User: The target is a thioesterase/thiol ester dehydrase-isomerase from Basidiomycota.

Target sequence: MSEERNGPKADELVASIEQLSSQIVASSPIYNFVLQNVQIEQASSGGVTALLPLTDRHSNSKAILHGSVTATLVDWIGGLVIAAASSSPLQAKRGVSLDIHISYIGAAKAGQDLRIEGRADKVGRSIAFIAVRLTAYDKGTNTNGRLVATATHNKFIA

Starting minibinder: HEVVEIDATDVDEAAERARSALASLRARHPSASTATVTVTRRVGDRVQTVLERRNQLSDDRIPNRIAAFIKAFLPDLDPADEIRVVIEVN

Structure prediction before any mutation:
């Protein structure tokens, strides 16, 4: 098993990112509604992975994942990716969004688990370039994932 | 079904006892059981839930990860603060 998965520094970073997420979620009613029971699964300087159990609160009128929820998740994870790339995650400047571009690819529904992967394509001096991928899984599984969306999220961090 | 309860006044003690308890529970419950870990902090008459996390016992990262979470969420305790960790396996 790799040290990134089970090493003490990996566990400490996941804990720091979970703590930061909890603070952000508590301060925003929109995030608080959308991100109930979200858990950070992995964190490294290269990115952050989270798991969100989907419920009816995330569904549109056709009982599939609402596109606005997808956009909220892309928005939310961007700051966490920047923090994970920082030497001091809880004090990192997480910046402001310049743009978000989302390709809506597949459906997801209540009762599934949604995995949100944010990757730091580059964290420069002034701009962070983040790629996001959302994949749906049957509850409690980690195989046969179906791609739900891909996105880019660029942030000004200077 | 099993419940482990830990009371401590030191963050490192709480973290290490939780790590050991989770390692032991993983050995005694090798199936796809889940463990709900709840950490509360008591300050005087107030009780604050600091962490509640559902975990698959098959995940070998849980003992170290929960210990790390306790340390991250409970820095700088006052001597009078009390920490309670409840681990419930279903």
């Amino acid at each position: 098993m790799s040290e990134e998965r089970n090493g003490p520094k990996a566990d400490e970073l996941v804990a720091s990112i979970e703590q930061l997420s909890s603070q952000i979620v508590a301060s925003s009613p929109i995030y608080n509604f959308v991100l109930q029971n979200v858990q950070i699964e992995q964190a490294s300087s290269g990115g952050v992975t989270a798991l969100l159990p989907l419920t009816d609160r995330h569904s549109n009128s056709k009982a599939i994942l609402h596109g606005s929820v997808t956009a909220t998740l892309v928005d939310w994870i961007g700051g966490l990716v920047i923090a994970a790339a920082s030497s001091s995650p809880l004090q990192a400047k997480r910046g402001v969004s310049l743009d978000i571009h989302i390709s809506y690819i597949g459906a997801a529904k209540a009762g599934q688990d949604l995995r949100i992967e944010g990757r730091a394509d580059k964290v420069g001096r002034s701009i962070a370039f983040i790629a996001v991928r959302l994949t749906a899984y049957d509850k409690g599984t980690n195989t046969n994932g179906r791609l739900v969306a891909t996105a880019t999220h660029n942030k000004f961090i200077a | 079904h099993e419940v482990v309860e830990i009371d401590a006044t030191d963050v490192d003690e709480a973290a290490e006892r939780a790590r050991s308890a989770l390692a032991s529970l993983r050995a005694r419950h090798p199936s796809a059981s889940t463990a709900t870990v709840t950490v509360t902090r008591r300050v005087g008459d107030r009780v604050q839930t600091v962490l509640e996390r559902r975990n698959q016992l098959s995940d070998d990262r849980i003992p170290n990860r929960i210990a790390a979470f306790i340390k991250a969420f409970l820095p700088d305790l006052d001597p009078a603060d009390e920490i309670r960790v409840v681990i419930e396996v279903n």

Every structure and effect on binding here comes from computation, not experiment.

What do the binder substitutions N64A, F73M and D78G do?

Reply: The design ranks far lower, so the start remains the reference. On helix 2, Asn64 grazes the target's Asp11 and Phe73 rests against its Glu18 and Gln19, while Asp78, in a loop, has no lasting contact. The variant cannot be placed reliably, and no single substitution can be blamed.

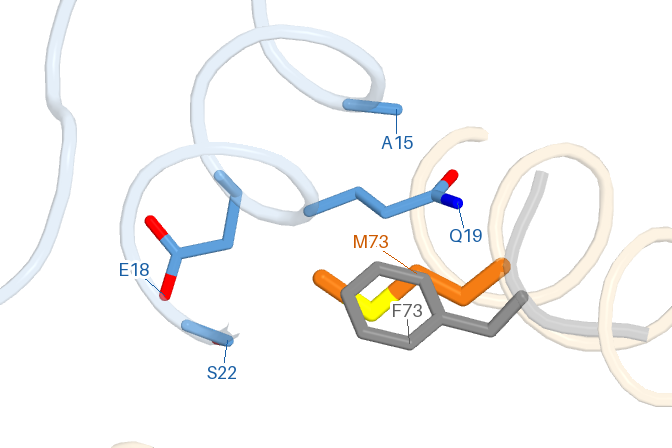
F73M by target Ala15, Glu18, Gln19 and Ser22, with the old side chain gray, the new one orange and target residues blue. Dashes in these pictures mark polar contacts in a single prediction; the text follows the consensus of the predictions, so the two can differ.

User: And E5V, V43T and F69I?

Reply: This step ranks higher and becomes the reference. Strand positions 5 and 43 stay off the interface. On helix 2, Phe69 spans the target's Val14, Ala15 and Glu18, whereas Ile69 meets only Ala15, and Phe73 now reaches target Ser22. A smaller side chain may let the helix settle, though the three substitutions share the credit.

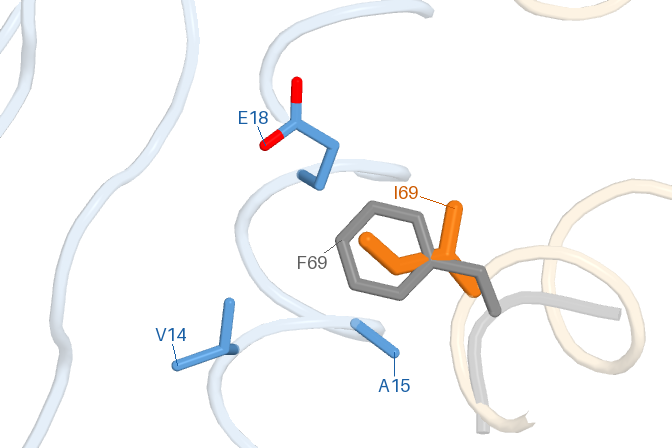
F69I with target Val14, Ala15 and Glu18.

User: What about R53T, R65H and F73L?

Reply: They rank far lower, with no dependable binding mode. In the reference, Arg53 on strand 3 and Arg65 on helix 2 form salt bridges with the target's Glu18 and Asp11, respectively. Losing both long, positive side chains is a likely cause, but Phe73 changes too.

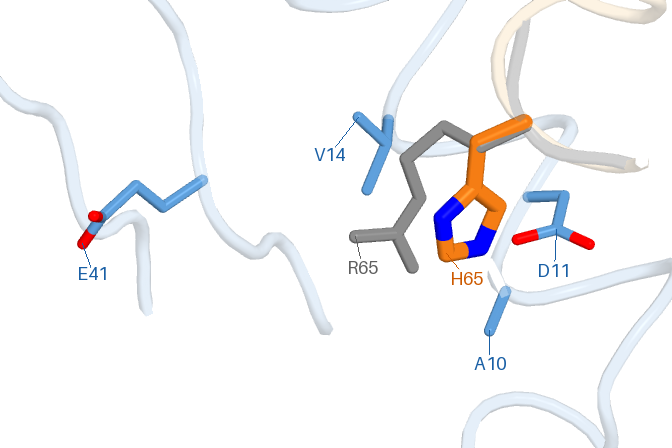
R65H laid onto the reference pose, with target Ala10, Asp11, Val14 and Glu41.

User: How does F73M fare alone?

Reply: It ranks far higher and is carried forward. Met73 touches the same target residues as the ring it replaces: Glu18, Gln19 and Ser22. Binder Arg54 gains a salt bridge to target Asp113, and binder Ala72 meets target Gln19. Flexible methionine may fit this helical surface better than a rigid ring.

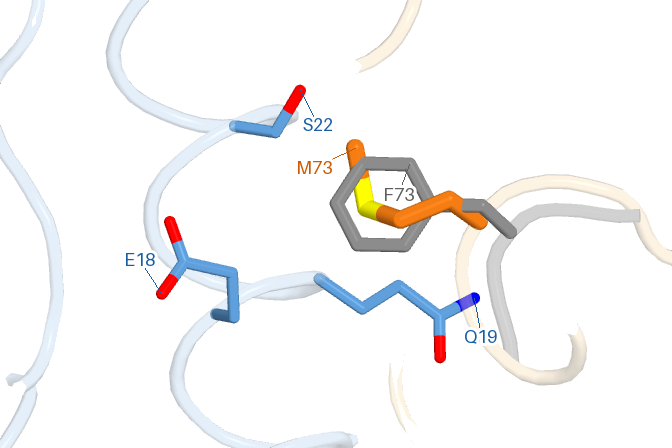
F73M with target Glu18, Gln19 and Ser22.

User: Suppose the substitutions are R53H, N64R and R65H.

Reply: The result ranks far lower and has no trustworthy pose. Histidine is shorter than arginine and mostly neutral, so it probably cannot sustain either salt bridge. An arginine at position 64, near target Asp11, does not rescue the combination.

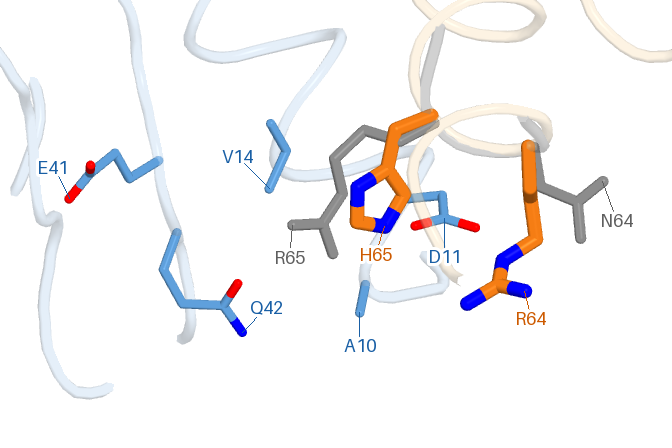
R65H and N64R laid onto the reference pose, with target Ala10, Asp11, Val14, Glu41 and Gln42.

User: What happens with R54Q on strand 3?

Reply: It ranks lower. Gln54 keeps the backbone hydrogen bond to target Gln39 but loses the salt bridge to target Asp113, and binder Ala72 slips off target Gln19. The bridge seems worth more than relieving any repulsion from the target's nearby Lys139.

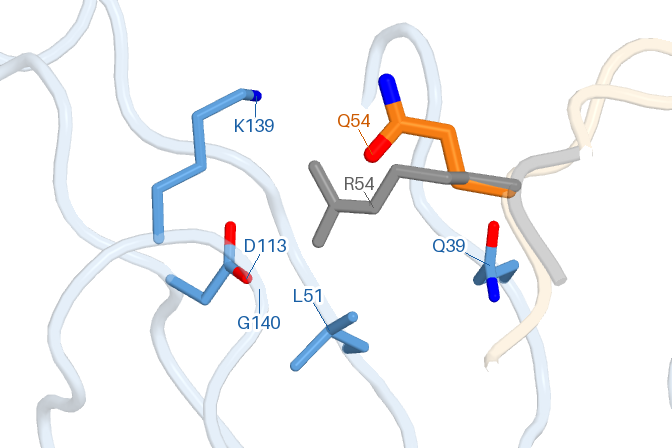
R54Q with target Gln39, Leu51, Asp113, Lys139 and Gly140.

User: And D78G by itself?

Reply: The ranking is essentially unchanged, and the reference stays. Neither residue engages the target from this loop. That casts suspicion on N64A in the first step, although the background differed there.

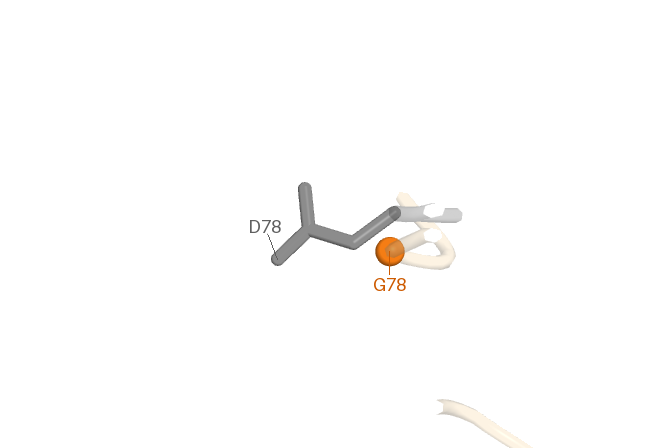
D78G, with no target residue close enough to draw.

User: How about S24D, Q56V, R65F and I69L?

Reply: Together they rank far lower, leaving the pose uncertain. Ser24, on helix 1, is off the interface, strand residue Gln56 skims target Gly140, and Ile69 sits on target Ala15. The likeliest culprit is Phe65, which cannot reproduce arginine's bridge to target Asp11 or its hydrogen bonds to target Gln42 and the Glu41 backbone.

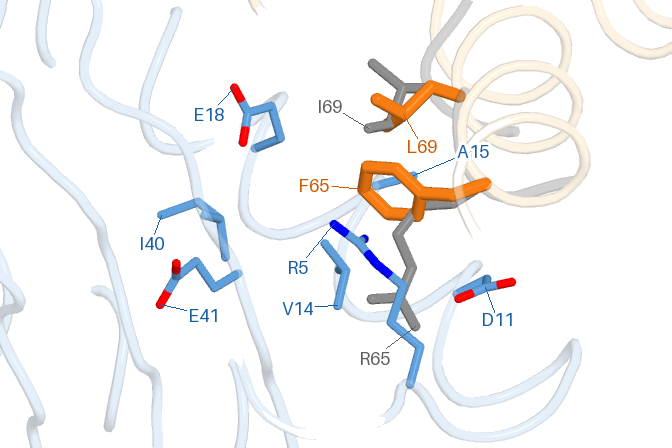
R65F and I69L laid onto the reference pose, with target Arg5, Asp11, Val14, Ala15, Glu18, Ile40 and Glu41.

User: What do E52Y, A72N and M73R give?

Reply: A design that ranks far lower, despite new contacts. Tyr52, on strand 3, leans on target Asn37, Asn72 hydrogen-bonds to the target's Ala15 backbone, and Arg73 pairs with target Glu18. However, position 73 loses target Gln19, and binder Arg61 loses its hydrogen bond to target Gln42. Burying polar groups between the helices may cost more than it returns.

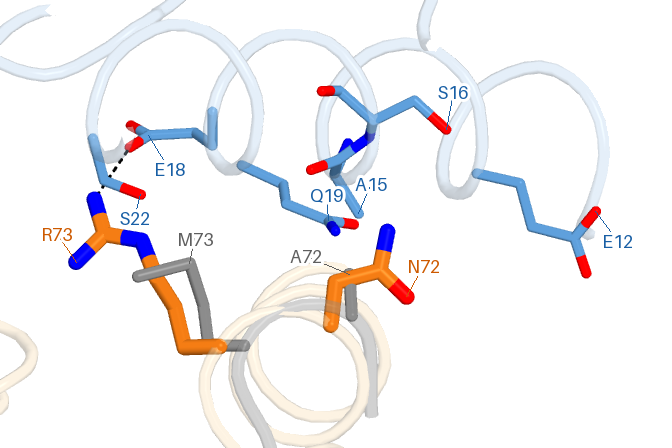
M73R and A72N with target Glu12, Ala15, Ser16, Glu18, Gln19 and Ser22.

User: Does A8S, on strand 1, matter?

Reply: It ranks about level and is not kept. Neither side chain holds a target contact, and a new hydrogen bond from binder Arg65 to the target's Arg5 backbone brings no evident benefit.

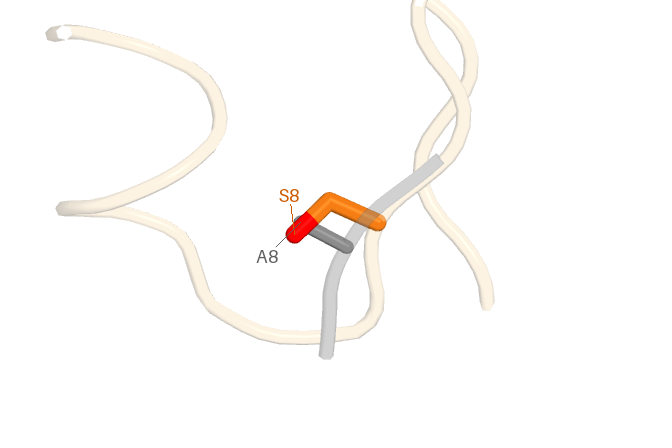
A8S, with no target residue close enough to draw.

User: What of R53Y, R61L and A72Q?

Reply: This set ranks far lower, and no reliable complex emerges. Tyrosine lacks the charge to pair with target Glu18, leucine cannot hydrogen-bond to target Gln42, and glutamine may crowd alanine's place against target Ala15 and Gln19. Any of these could contribute.

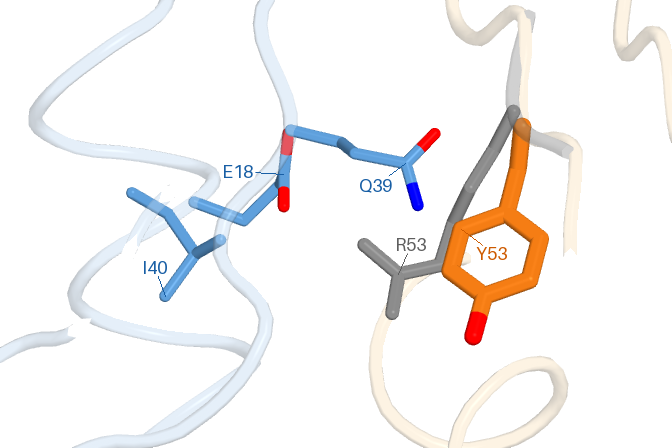
R53Y laid onto the reference pose, with target Glu18, Gln39 and Ile40.

User: Where does N64K land?

Reply: It ranks lower. Like asparagine, lysine only brushes target Asp11, so its positive charge yields no salt bridge. The contacts do not explain the drop.

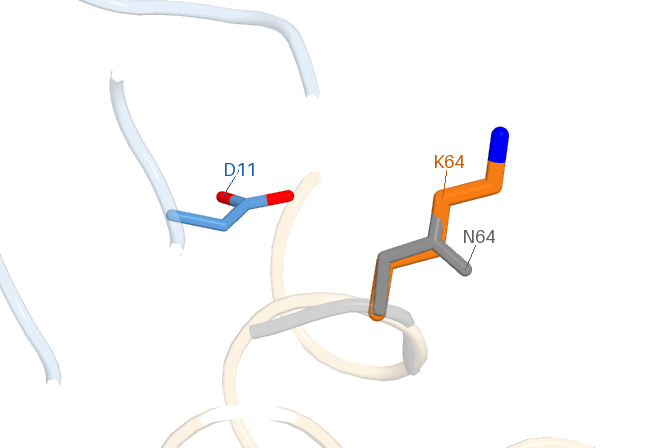
N64K with target Asp11.

User: And N64T?

Reply: Threonine also ranks lower, even though it gains a hydrogen bond to target Asp11. Its branched side chain suits helices poorly, but that would not account for lysine, so the preference for Asn64 remains unexplained.

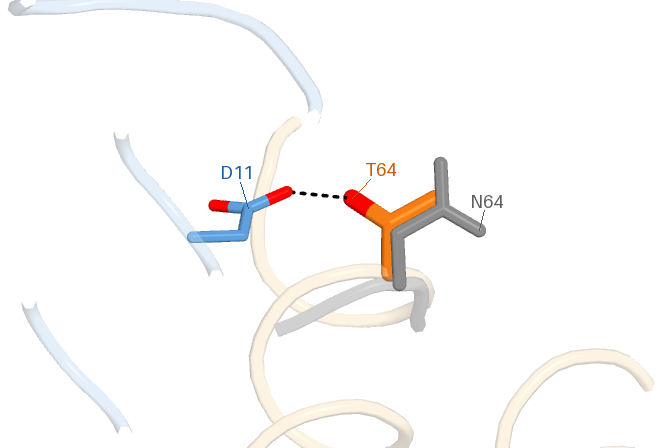
N64T with target Asp11.

User: How do H29L, T34I, I62A and P75S fare?

Reply: They rank higher and form the new reference. Ile34, on strand 2, now lies against target Gly140, and loop residue Ser75 grazes target Gln19. Positions 29, in a loop, and 62, on helix 2, stay clear of the target.

Binder Gln56 gains a hydrogen bond to the Gly140 backbone, Arg61 trades target Gln42 for a salt bridge with Asp11, and Arg65 releases the target's Glu41 backbone. A better grip on the Gly140 loop may help, but no substitution is isolated.

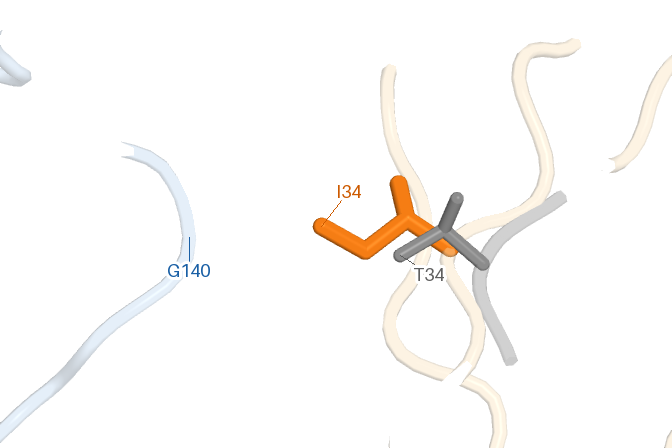
T34I with target Gly140.

User: What does R53T do alone?

Reply: It ranks far lower, with no convincing pose. Arg53 pairs with target Glu18, lies along Gln39 and hydrogen-bonds to the Ile40 backbone, linking the target's helix and strand. Short, neutral threonine presumably cannot span them, and losing this arginine could explain the earlier drops involving position 53.

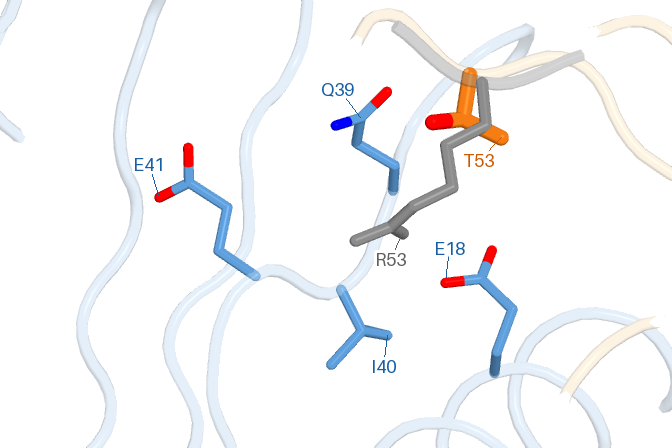
R53T laid onto the reference pose, with target Glu18, Gln39, Ile40 and Glu41.

User: And S24D alone?

Reply: The ranking hardly moves, so the reference stands. Position 24 remains away from the target, and a new hydrogen bond between binder Ser75 and target Gln19 makes no clear difference.

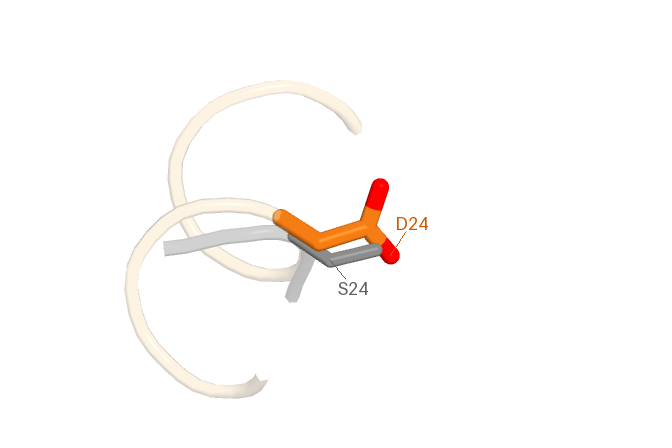
S24D, with no target residue close enough to draw.

User: What about R54F, Q56G, R61D and M73E?

Reply: That combination ranks far lower and cannot be positioned with confidence. It removes the arginines that pair with target Asp113 and Asp11, and the glutamine at Gly140. It also puts acids where they would face the target's Asp11 and Glu18, so repulsion may compound the losses.

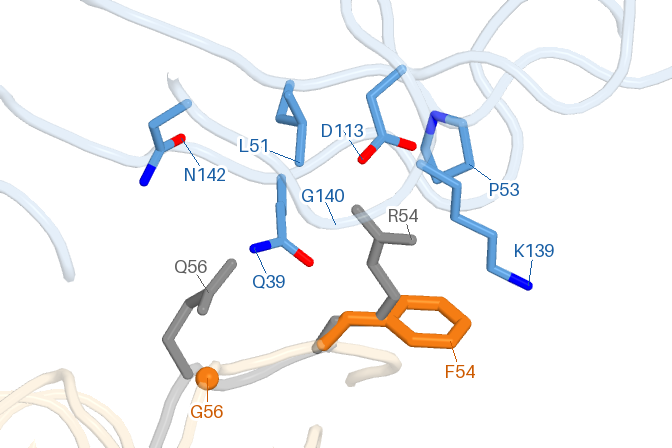
R54F and Q56G laid onto the reference pose, with target Gln39, Leu51, Pro53, Asp113, Lys139, Gly140 and Asn142.

User: Which design is best overall?

Reply: The one carrying E5V, H29L, T34I, V43T, I62A, F69I, F73M and P75S. It ranks far higher than the start, with a confidently predicted interface.

Its sequence: HEVVVIDATDVDEAAERARSALASLRARLPSASIATVTVTRRTGDRVQTVLERRNQLSDDRAPNRIAAIIKAMLSDLDPADEIRVVIEVN

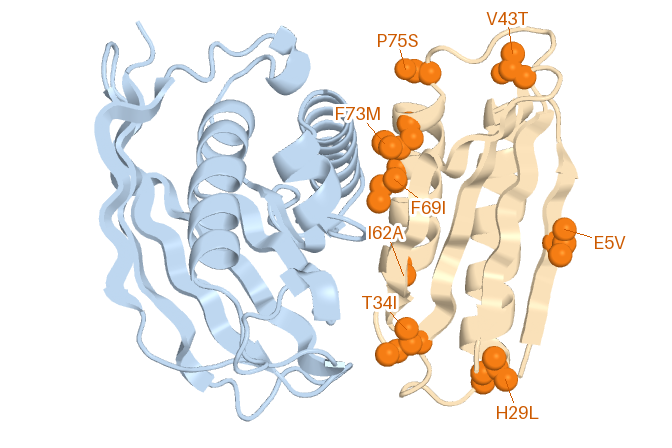
The whole final complex, with the target pale blue, the binder pale orange and side chains that differ from the start as orange spheres.

User: So what does this target want from a binder?

Reply: The predictions favor arginines facing its acids: binder Arg53 at Glu18, Arg54 at Asp113, and Arg61 and Arg65 at Asp11. Single substitutions support the first two, especially Arg53, while the others change only in combinations.

Against the target helix from Asp11 to Ser22, they favor compact nonpolar side chains, Ala68, Ile69 and Ala72, and above all flexible Met73. Binder Ile34 and Gln56 add packing and a hydrogen bond at target Gly140, and Asn64 is best retained.

Avoid replacing the arginines and, more tentatively, putting acids opposite the target's acids or larger polar groups at 72 and 73. Extra hydrogen bonds or salt bridges do not by themselves promise better predicted binding.